Nanobody replacements against a PqqD family chaperone

A tyrosine, set on a helix among acidic residues, marked the binding site on the target, a PqqD family peptide modification chaperone from Pontixanthobacter. The sequence used may be one domain of the protein. All structures and binding changes here were computational predictions, and none was observed experimentally.

Target sequence: MSAIRKASGEFIETDVDDETIIVSLASGELFSVKETGLAIWKLIDGSRDRGQLITALSAAYSVDETEIAYDIDAFLTDAARAGLLA

Starting nanobody: QVQLVETGGGLVQAGGSLRLSCVASGGTFDILRMGWFRQAPGKERDFVAGIIWSDGRTYYQDSVKGRFTISRDNAKNTVYLQMNSLKPEDTAVYYCKANPPYLENPNVLHGVWGRGTLVTVSS

This is the structural model for those sequences.
């Protein structure tokens, strides 16, 4: 499974307090990401496939891998729809 | 304001079955996922099953896999939990949860919880 990558040239991002604001360059849409979504977003650095994301987040939060997989797949579906993944 | 209402809880004998329903109402919202959690007396709320709304992918806690089935009705904004081969350890208040997209409305990332429905499984 290929590592999951952000579409780096397709958006800009800025940290504000406890969240990250992302602006799509293609659509001009503004997104805000915090809490669990932000933790997932920060782990997507081009070095991890889906399974590695699940393992990393499960270890960091001491949460069952099935629940983490549910969170990660939902996030990836959302991020892919927003055009933020390569 | 979105509200979730669970129905279908009750008392059932071990080995029996129940079907829980959860209806989302009270406005328009974009559902990213819906799922079921449960809380037994003196315990923390645990994940039971979840479904990703767009494609129907399902997720189950190991202890319920093969016995419980989550399903959805997109037209009714409803999720179901078919609970078969029930055991006394399944006794809990079952909660429905709905989550909006992570990336469209940051203030609702925690999702919306229902009020819960009690399931009691007697031996």
């Amino acid at each position: 499974m290929s590592a999951i990558r952000k579409a780096s040239g397709e958006f800009i991002e800025t940290d504000v307090d406890d969240e990250t604001i992302i602006v799509s360059l293609a659509s001009g849409e503004l997104f805000s990401v915090k809490e669990t979504g932000l933790a997932i977003w920060k782990l997507i650095d081009g070095s991890r496939d889906r399974g590695q994301l699940i393992t990393a987040l499960s270890a960091a939060y001491s949460v069952d891998e099935t629940e983490i997989a549910y969170d990660i797949d939902a996030f990836l579906t959302d991020a892919a729809r927003a055009g933020l993944l390569a | 304001q979105v509200q979730l209402v669970e129905t279908g809880g009750g008392l059932v004998q071990a080995g029996g079955s129940l079907r829980l329903s959860c209806v989302a109402s009270g406005g328009t919202f974009d559902i990213l996922r819906m799922g079921w959690f449960r809380q037994a007396p003196g315990k923390e709320r645990d994940f039971v099953a979840g479904i990703i709304w767009s494609d129907g992918r399902t997720y189950y806690q190991d202890s319920v896999k093969g016995r419980f089935t989550i399903s959805r009705d997109n037209a009714k904004n409803t999720v179901y939990l078919q609970m078969n081969s029930l055991k006394p350890e399944d006794t809990a208040v079952y909660y429905c949860k709905a989550n909006p997209p992570y990336l469209e409305n940051p203030n609702v990332l925690h999702g919306v919880w229902g009020r819960g429905t009690l399931v009691t499984v007697s031996s």

Numbering ran sequentially along each chain, without an antibody scheme. Each trial altered the current lead, initially the starting nanobody, and was compared with it.

Trial 1. The replacement R57→Y changed a CDR2 arginine that formed a salt bridge with target D73 and a hydrogen bond to target T77. Predicted affinity decreased sharply. The variant could not be placed on the target with confidence, so its contacts were unknown. A neutral tyrosine cannot supply the charge that paired with D73, which probably mattered.

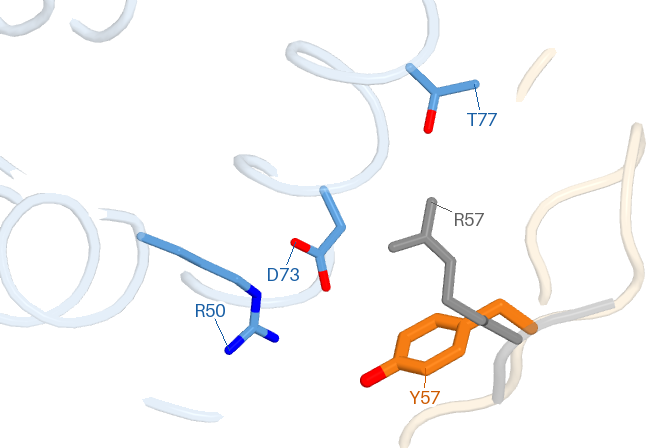
Binder R57→Y is overlaid on the earlier pose near target R50, D73 and T77, with the old side chain gray, the new one orange and target residues blue. The close-ups each come from a single predicted structure, whose polar contacts are dashed; the text counts only contacts that most of the models share.

Trial 2. Y59→F in CDR2 came with P101→V in CDR3. The tyrosine lay against target A69, Y70 and D73 and hydrogen-bonded to D73, while the proline only grazed target D78. The pair underperformed badly in silico. No reliable binding mode emerged. Phenylalanine lacks the hydroxyl for that hydrogen bond, but losing proline could also have loosened CDR3.

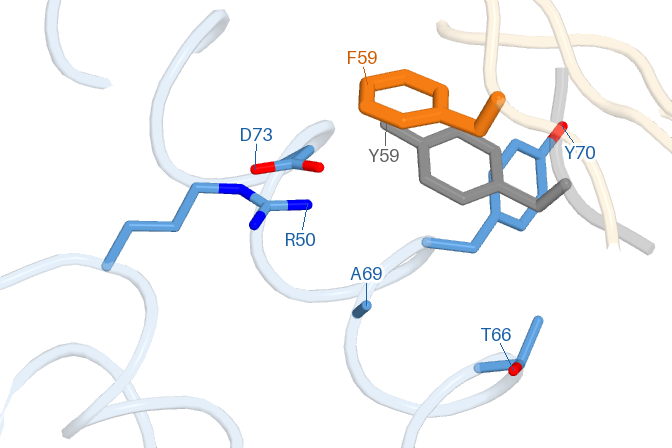
Binder Y59→F is shown with target A69, Y70 and D73.

Trial 3. In CDR1, R33→E replaced an arginine that rested on target Y70 and formed a salt bridge with target D71. This was predicted to impair binding. The arrangement of the complex became uncertain, plausibly because the charge reversal turned attraction to D71 into repulsion.

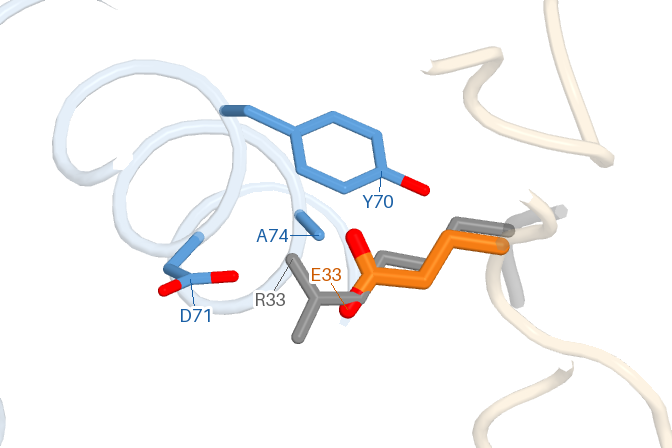
Binder R33→E appears beside target Y70, D71 and A74.

Trial 4. Y59→L put a branched aliphatic side chain in place of the tyrosine that contacted target A69, Y70 and D73. The variant was far inferior by the score. Its position on the target was unresolved. Leucine offers neither a flat ring nor a hydrogen-bond donor, so hydrophobicity alone seemed insufficient here.

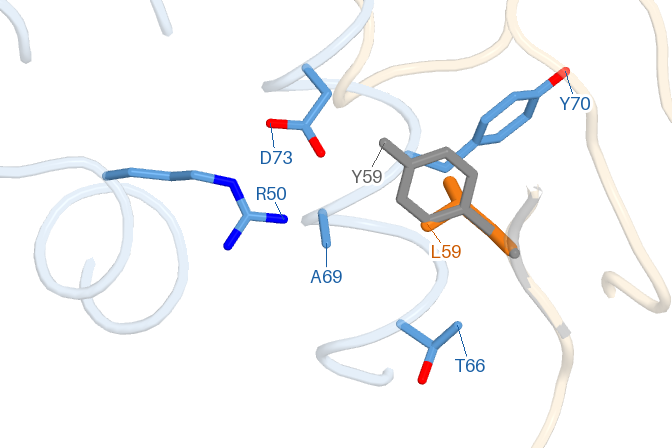
Binder Y59→L is superimposed on the earlier pose near target A69, Y70 and D73.

Trial 5. I52→L moved the branch point of a CDR2 side chain nestled against target Y70, D73 and A74. Predicted affinity was essentially unchanged, and the current lead was retained. Leucine touched the same three residues, although binder L32 lost contact with target D78. The patch apparently accepted either isomer.

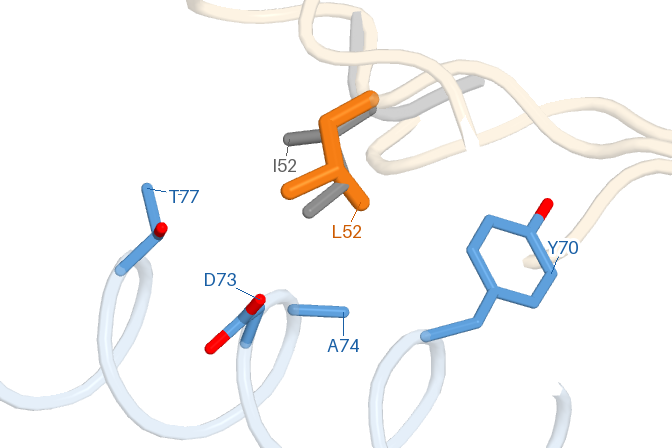
Binder I52→L is drawn with target Y70, D73, A74 and T77.

Trial 6. L32→Y in CDR1 was combined with Y102→V in CDR3. The leucine touched target A74 and D78; the tyrosine touched target G37, A74 and F75, and its backbone hydrogen-bonded to D78. Together they were predicted to destabilize the complex. No dependable geometry was obtained. Crowding at binder position 32 or lost aromatic packing at 102 could have been responsible.

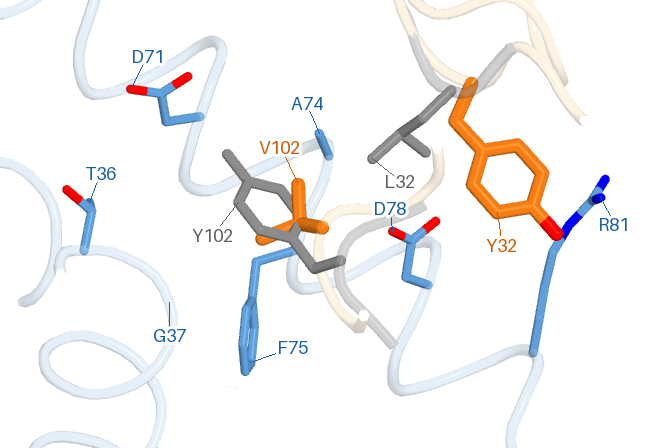
Binder Y102→V and L32→Y are shown near target G37, A74, F75 and D78.

Trial 7. G50→T and I51→L altered neighboring CDR2 residues, each in marginal contact with target Y70. Predicted affinity decreased steeply. The model could not settle on a placement. Threonine may have filled space that glycine left for Y70, though the two replacements could not be separated.

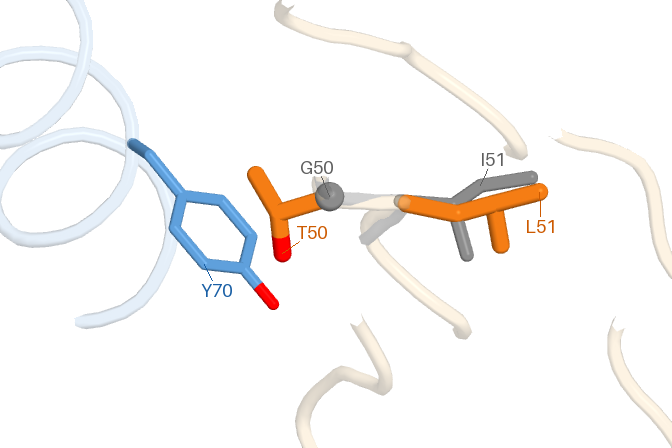
Binder G50→T and I51→L are overlaid on the earlier pose beside target Y70.

Trial 8. Y59→Q substituted a polar amide for the tyrosine that lay on target A69 and Y70 and hydrogen-bonded to target D73. In silico, the variant underperformed by a wide margin. Its contacts could not be assigned. Glutamine can donate hydrogen bonds, but it probably lacked the ring's reach and packing surface.

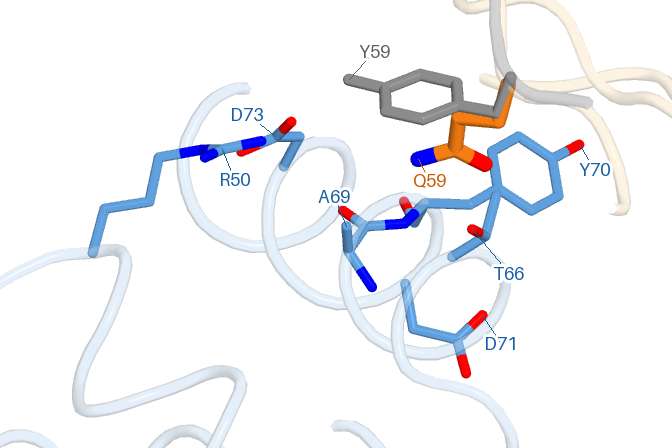
Binder Y59→Q is laid over the earlier pose near target A69, Y70 and D73.

Trial 9. E104→T exchanged a CDR3 glutamate that only brushed target F31. Predicted affinity increased, and the variant became the current lead. Binder T104 formed a backbone-to-backbone hydrogen bond with S32 on a target strand. Threonine favors extended backbones and may have encouraged this pairing; shedding a negative charge near an acidic surface may also have helped.

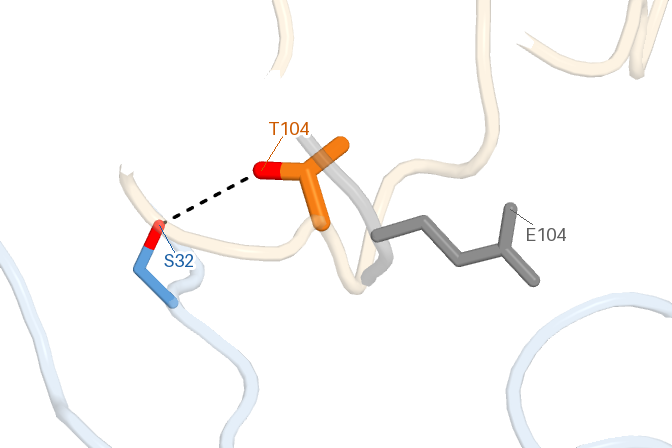
Binder E104→T appears with target S32.

Trial 10. G50→Y added an aromatic ring where the binder's glycine had scarcely met target Y70. The replacement was predicted to impair binding severely. No credible complex resulted, which suggested that the sparse contact at this position did not mean there was room to spare.

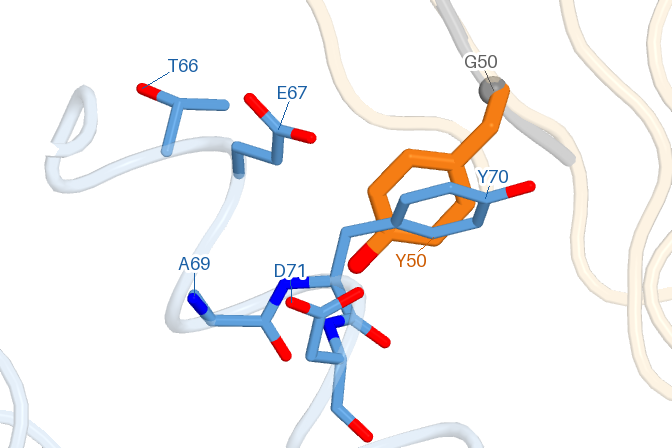
Binder G50→Y is superimposed on the earlier pose near target E67, A69 and Y70.

Trial 11. G35→S in CDR1 accompanied G50→P in CDR2, replacing two glycines that lightly touched target Y70. By the score, the result was greatly inferior. The binding mode was indeterminate. Either side chain might have crowded Y70, and proline might also have distorted the nanobody's backbone.

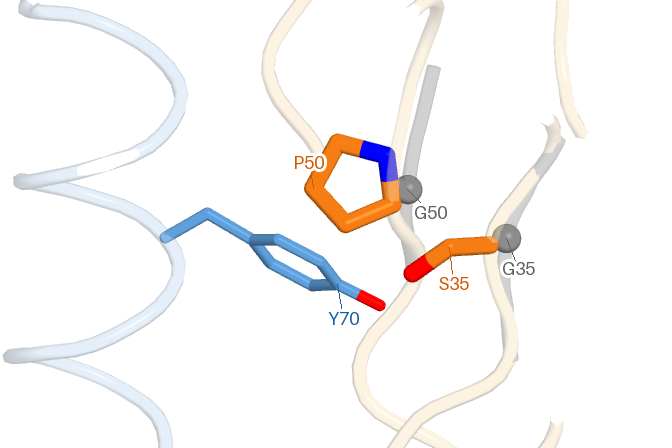
Binder G50→P and G35→S are overlaid on the earlier pose next to target Y70.

Trial 12. Y59→M introduced a flexible thioether in place of the tyrosine contacting target A69, Y70 and D73. This was predicted to destabilize the complex greatly. Again the nanobody had no trustworthy placement. Like leucine and glutamine, methionine could not combine a ring with a hydroxyl, the likely requirement here.

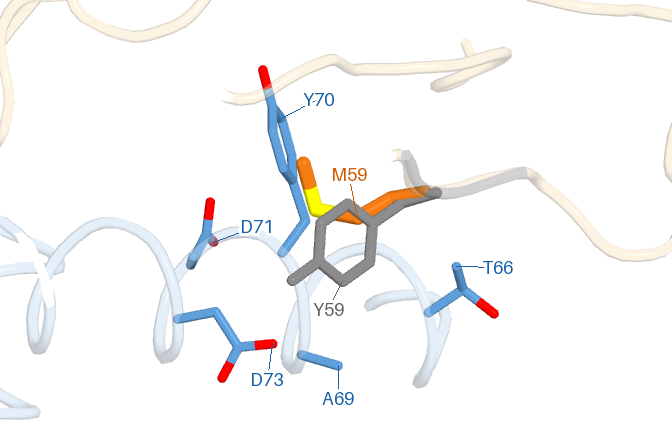
Binder Y59→M is laid over the earlier pose beside target A69, Y70 and D73.

Trial 13. P101→S and L103→F were made together in CDR3. The proline skimmed target D78 and R81. The leucine contacted target F31, V33, F75, D78, A79 and L84, with a backbone hydrogen bond to D78. The pair outperformed the current lead in silico and was carried forward, along with T104.

Binder S101 hydrogen-bonded to target D78, and binder Y102 now packed against that aspartate. Binder F103 kept the leucine's contacts and also reached target I22, W41 and A82. The new hydrogen bond, the fuller hydrophobic packing or both could have explained the gain.

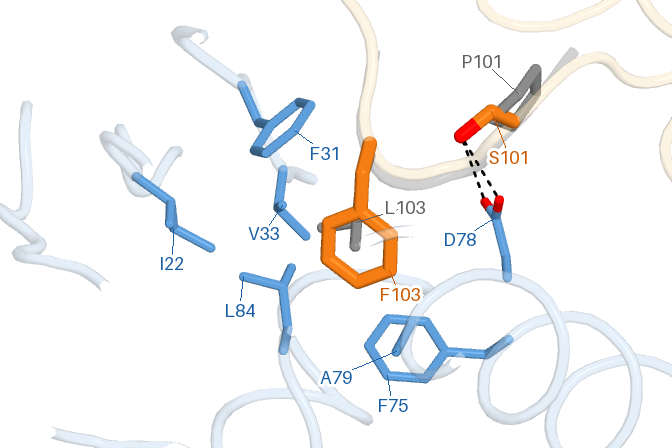
Binder L103→F and P101→S are shown with target I22, F31, V33, F75, D78 and L84.

Trial 14. F103→K put a charged side chain in place of the phenylalanine lodged among target I22, F31, V33, W41, F75 and their neighbors. The replacement was predicted to improve binding, and this variant became the current lead.

Binder K103 gave up most of that packing and the backbone bond to target D78, but kept contact with target F31 and formed a salt bridge with target E29. Binder Y102 gained contact with target V33 and a backbone-to-backbone hydrogen bond with target S32, while binder P106 left S32. The loop seemed to have rearranged, with the new charge pair and strand pairing outweighing the lost packing.

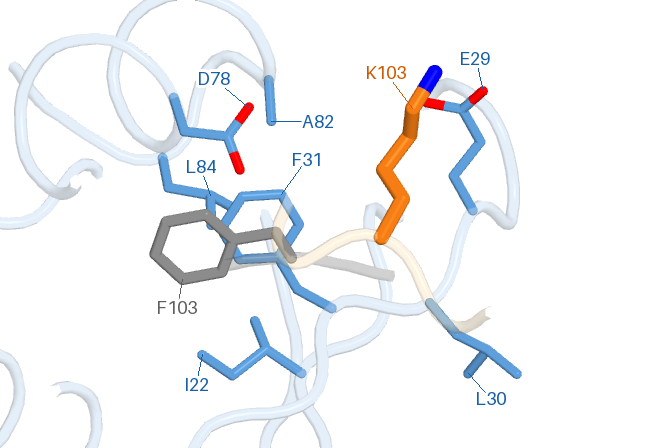
Binder F103→K is drawn with target I22, E29, L30, F31 and D78.

Trial 15. Y102→F removed the hydroxyl from a binder residue that touched target F31, V33, G37, F75 and D78 and made backbone hydrogen bonds with target S32 and D78. Predicted affinity decreased.

The phenylalanine kept the D78 bond and reached target A79 and L84, but lost V33, G37 and the S32 bond. Binder N107 and V108 gained contacts with target E35 and F75, respectively, while binder H110 left target K34. The more hydrophobic ring may have settled in a different spot, pulling the backbone away from the strand.

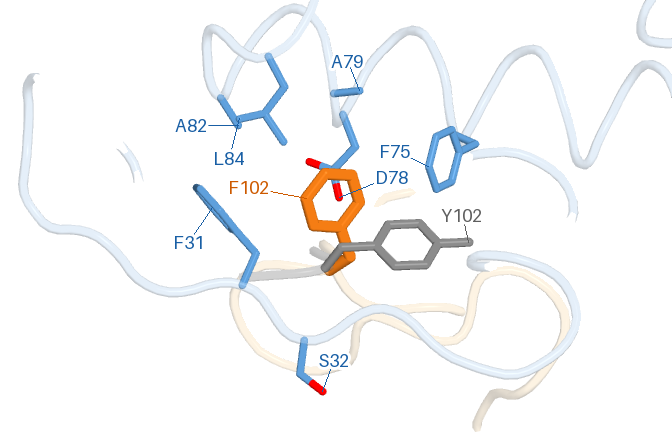
Binder Y102→F appears near target F31, S32, F75, D78, A79 and L84.

Trial 16. L32→Y was paired with Y102→F. The leucine lay on target A74 and D78, and the tyrosine spanned the target's F31–V33 strand and the helix bearing F75 and D78. The combination underperformed heavily in silico.

Binder Y32 kept the leucine's contacts and added a hydrogen bond to the backbone of target A74, while binder F102 again lost the bond to target S32. Binder F37 and P106 picked up target E67 and S32, respectively. The drop exceeded that for Y102→F alone, implicating Y32, although its contacts did not show why.

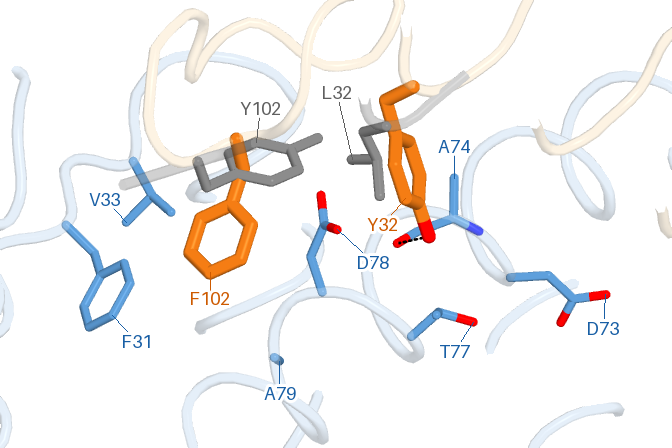
Binder Y102→F and L32→Y are shown with target F31, V33, A74 and D78.

Trial 17. D30→L in CDR1 came with Y59→F. The aspartate formed a salt bridge with target R81, and the tyrosine hydrogen-bonded to target D73. A large decrease in predicted affinity followed. The complex could not be modelled with confidence. Each replacement removed a polar partner of the target, so neither could be singled out.

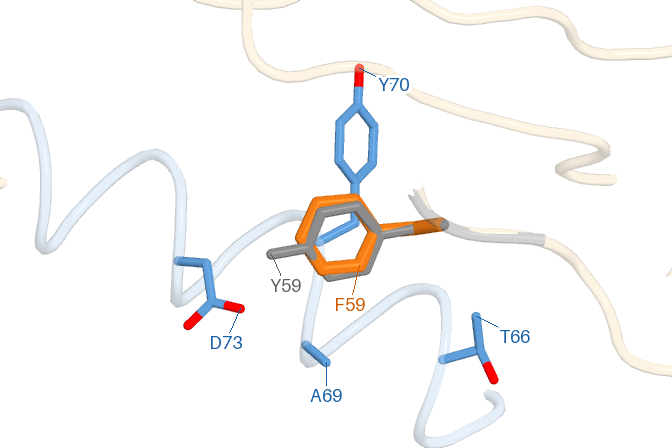
Binder Y59→F is superimposed on the earlier pose near target A69, Y70 and D73.

Trial 18. L32→Y was made alone, enlarging the CDR1 side chain against target A74 and D78. It was predicted to destabilize the complex strongly. No clear binding mode remained. Every variant carrying this tyrosine had lost ground, perhaps because the larger ring disturbed the fit against the helix.

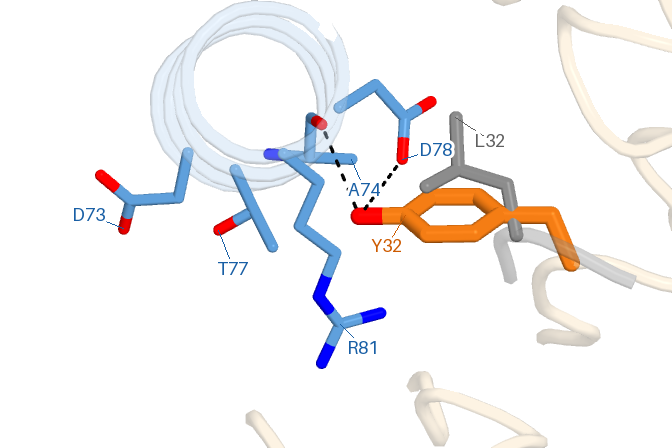
Binder L32→Y is drawn beside target A74, T77, D78 and R81.

Trial 19. G50→R placed a long, positive side chain where the binder's glycine had grazed target Y70. The variant was much inferior by the score. Its placement was uncertain. Despite the acidic residues nearby, arginine fared as poorly as tyrosine had, pointing to lack of space as the likely problem.

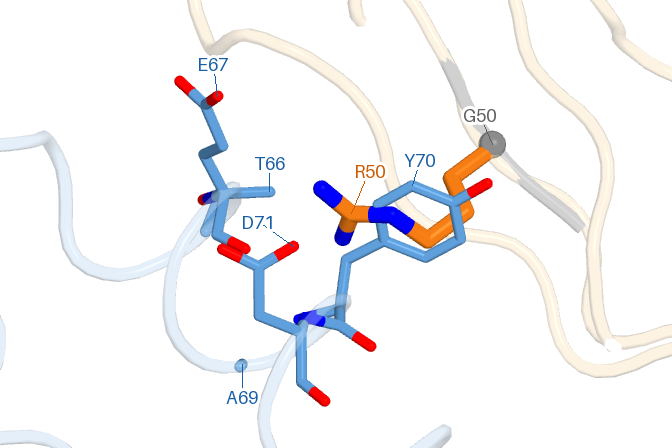
Binder G50→R is overlaid on the earlier pose near target E67, Y70 and D71.

The best design came from trial 14 and carried P101→S, L103→K (by way of phenylalanine) and E104→T, all in CDR3. It far outperformed the starting nanobody in silico, though its predicted interface was only moderately confident. In that model, binder T104 hydrogen-bonded to the backbone of target L30, and binder Y102 paired with target S32.

Final nanobody: QVQLVETGGGLVQAGGSLRLSCVASGGTFDILRMGWFRQAPGKERDFVAGIIWSDGRTYYQDSVKGRFTISRDNAKNTVYLQMNSLKPEDTAVYYCKANPSYKTNPNVLHGVWGRGTLVTVSS

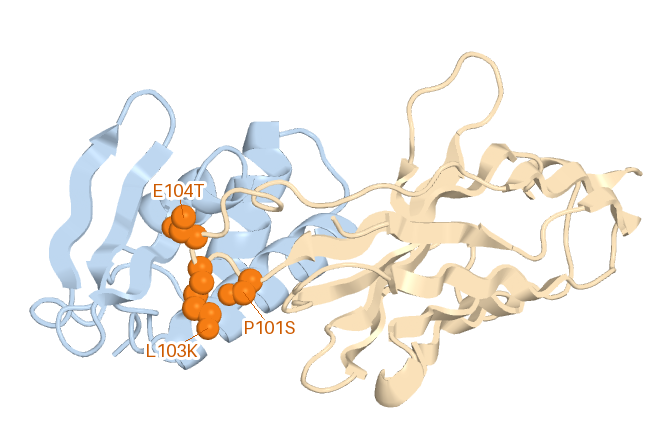
The whole final complex is shown with the target pale blue, the binder pale orange and the side chains that differ from the start as orange spheres.

On the target's helices, the predictions favored arginines at binder positions 33 and 57, facing target D71 and D73, and tyrosine at 59 to pack on target Y70 and hydrogen-bond to D73. Leucine suited binder position 32, and either isoleucine or leucine suited 52. Binder D30 paired with target R81, though its contribution was never isolated.

Toward the target's strand, they favored tyrosine at binder position 102 for packing and backbone pairing, lysine at 103 to meet target E29, and threonine over glutamate at 104. Serine at binder position 101 hydrogen-bonded to target D78, but was only tested alongside another replacement. The predictions argued against losing either arginine, replacing the tyrosines at binder positions 59 or 102, putting tyrosine at 32, or adding bulk at binder G50, where target Y70 appeared to need the space.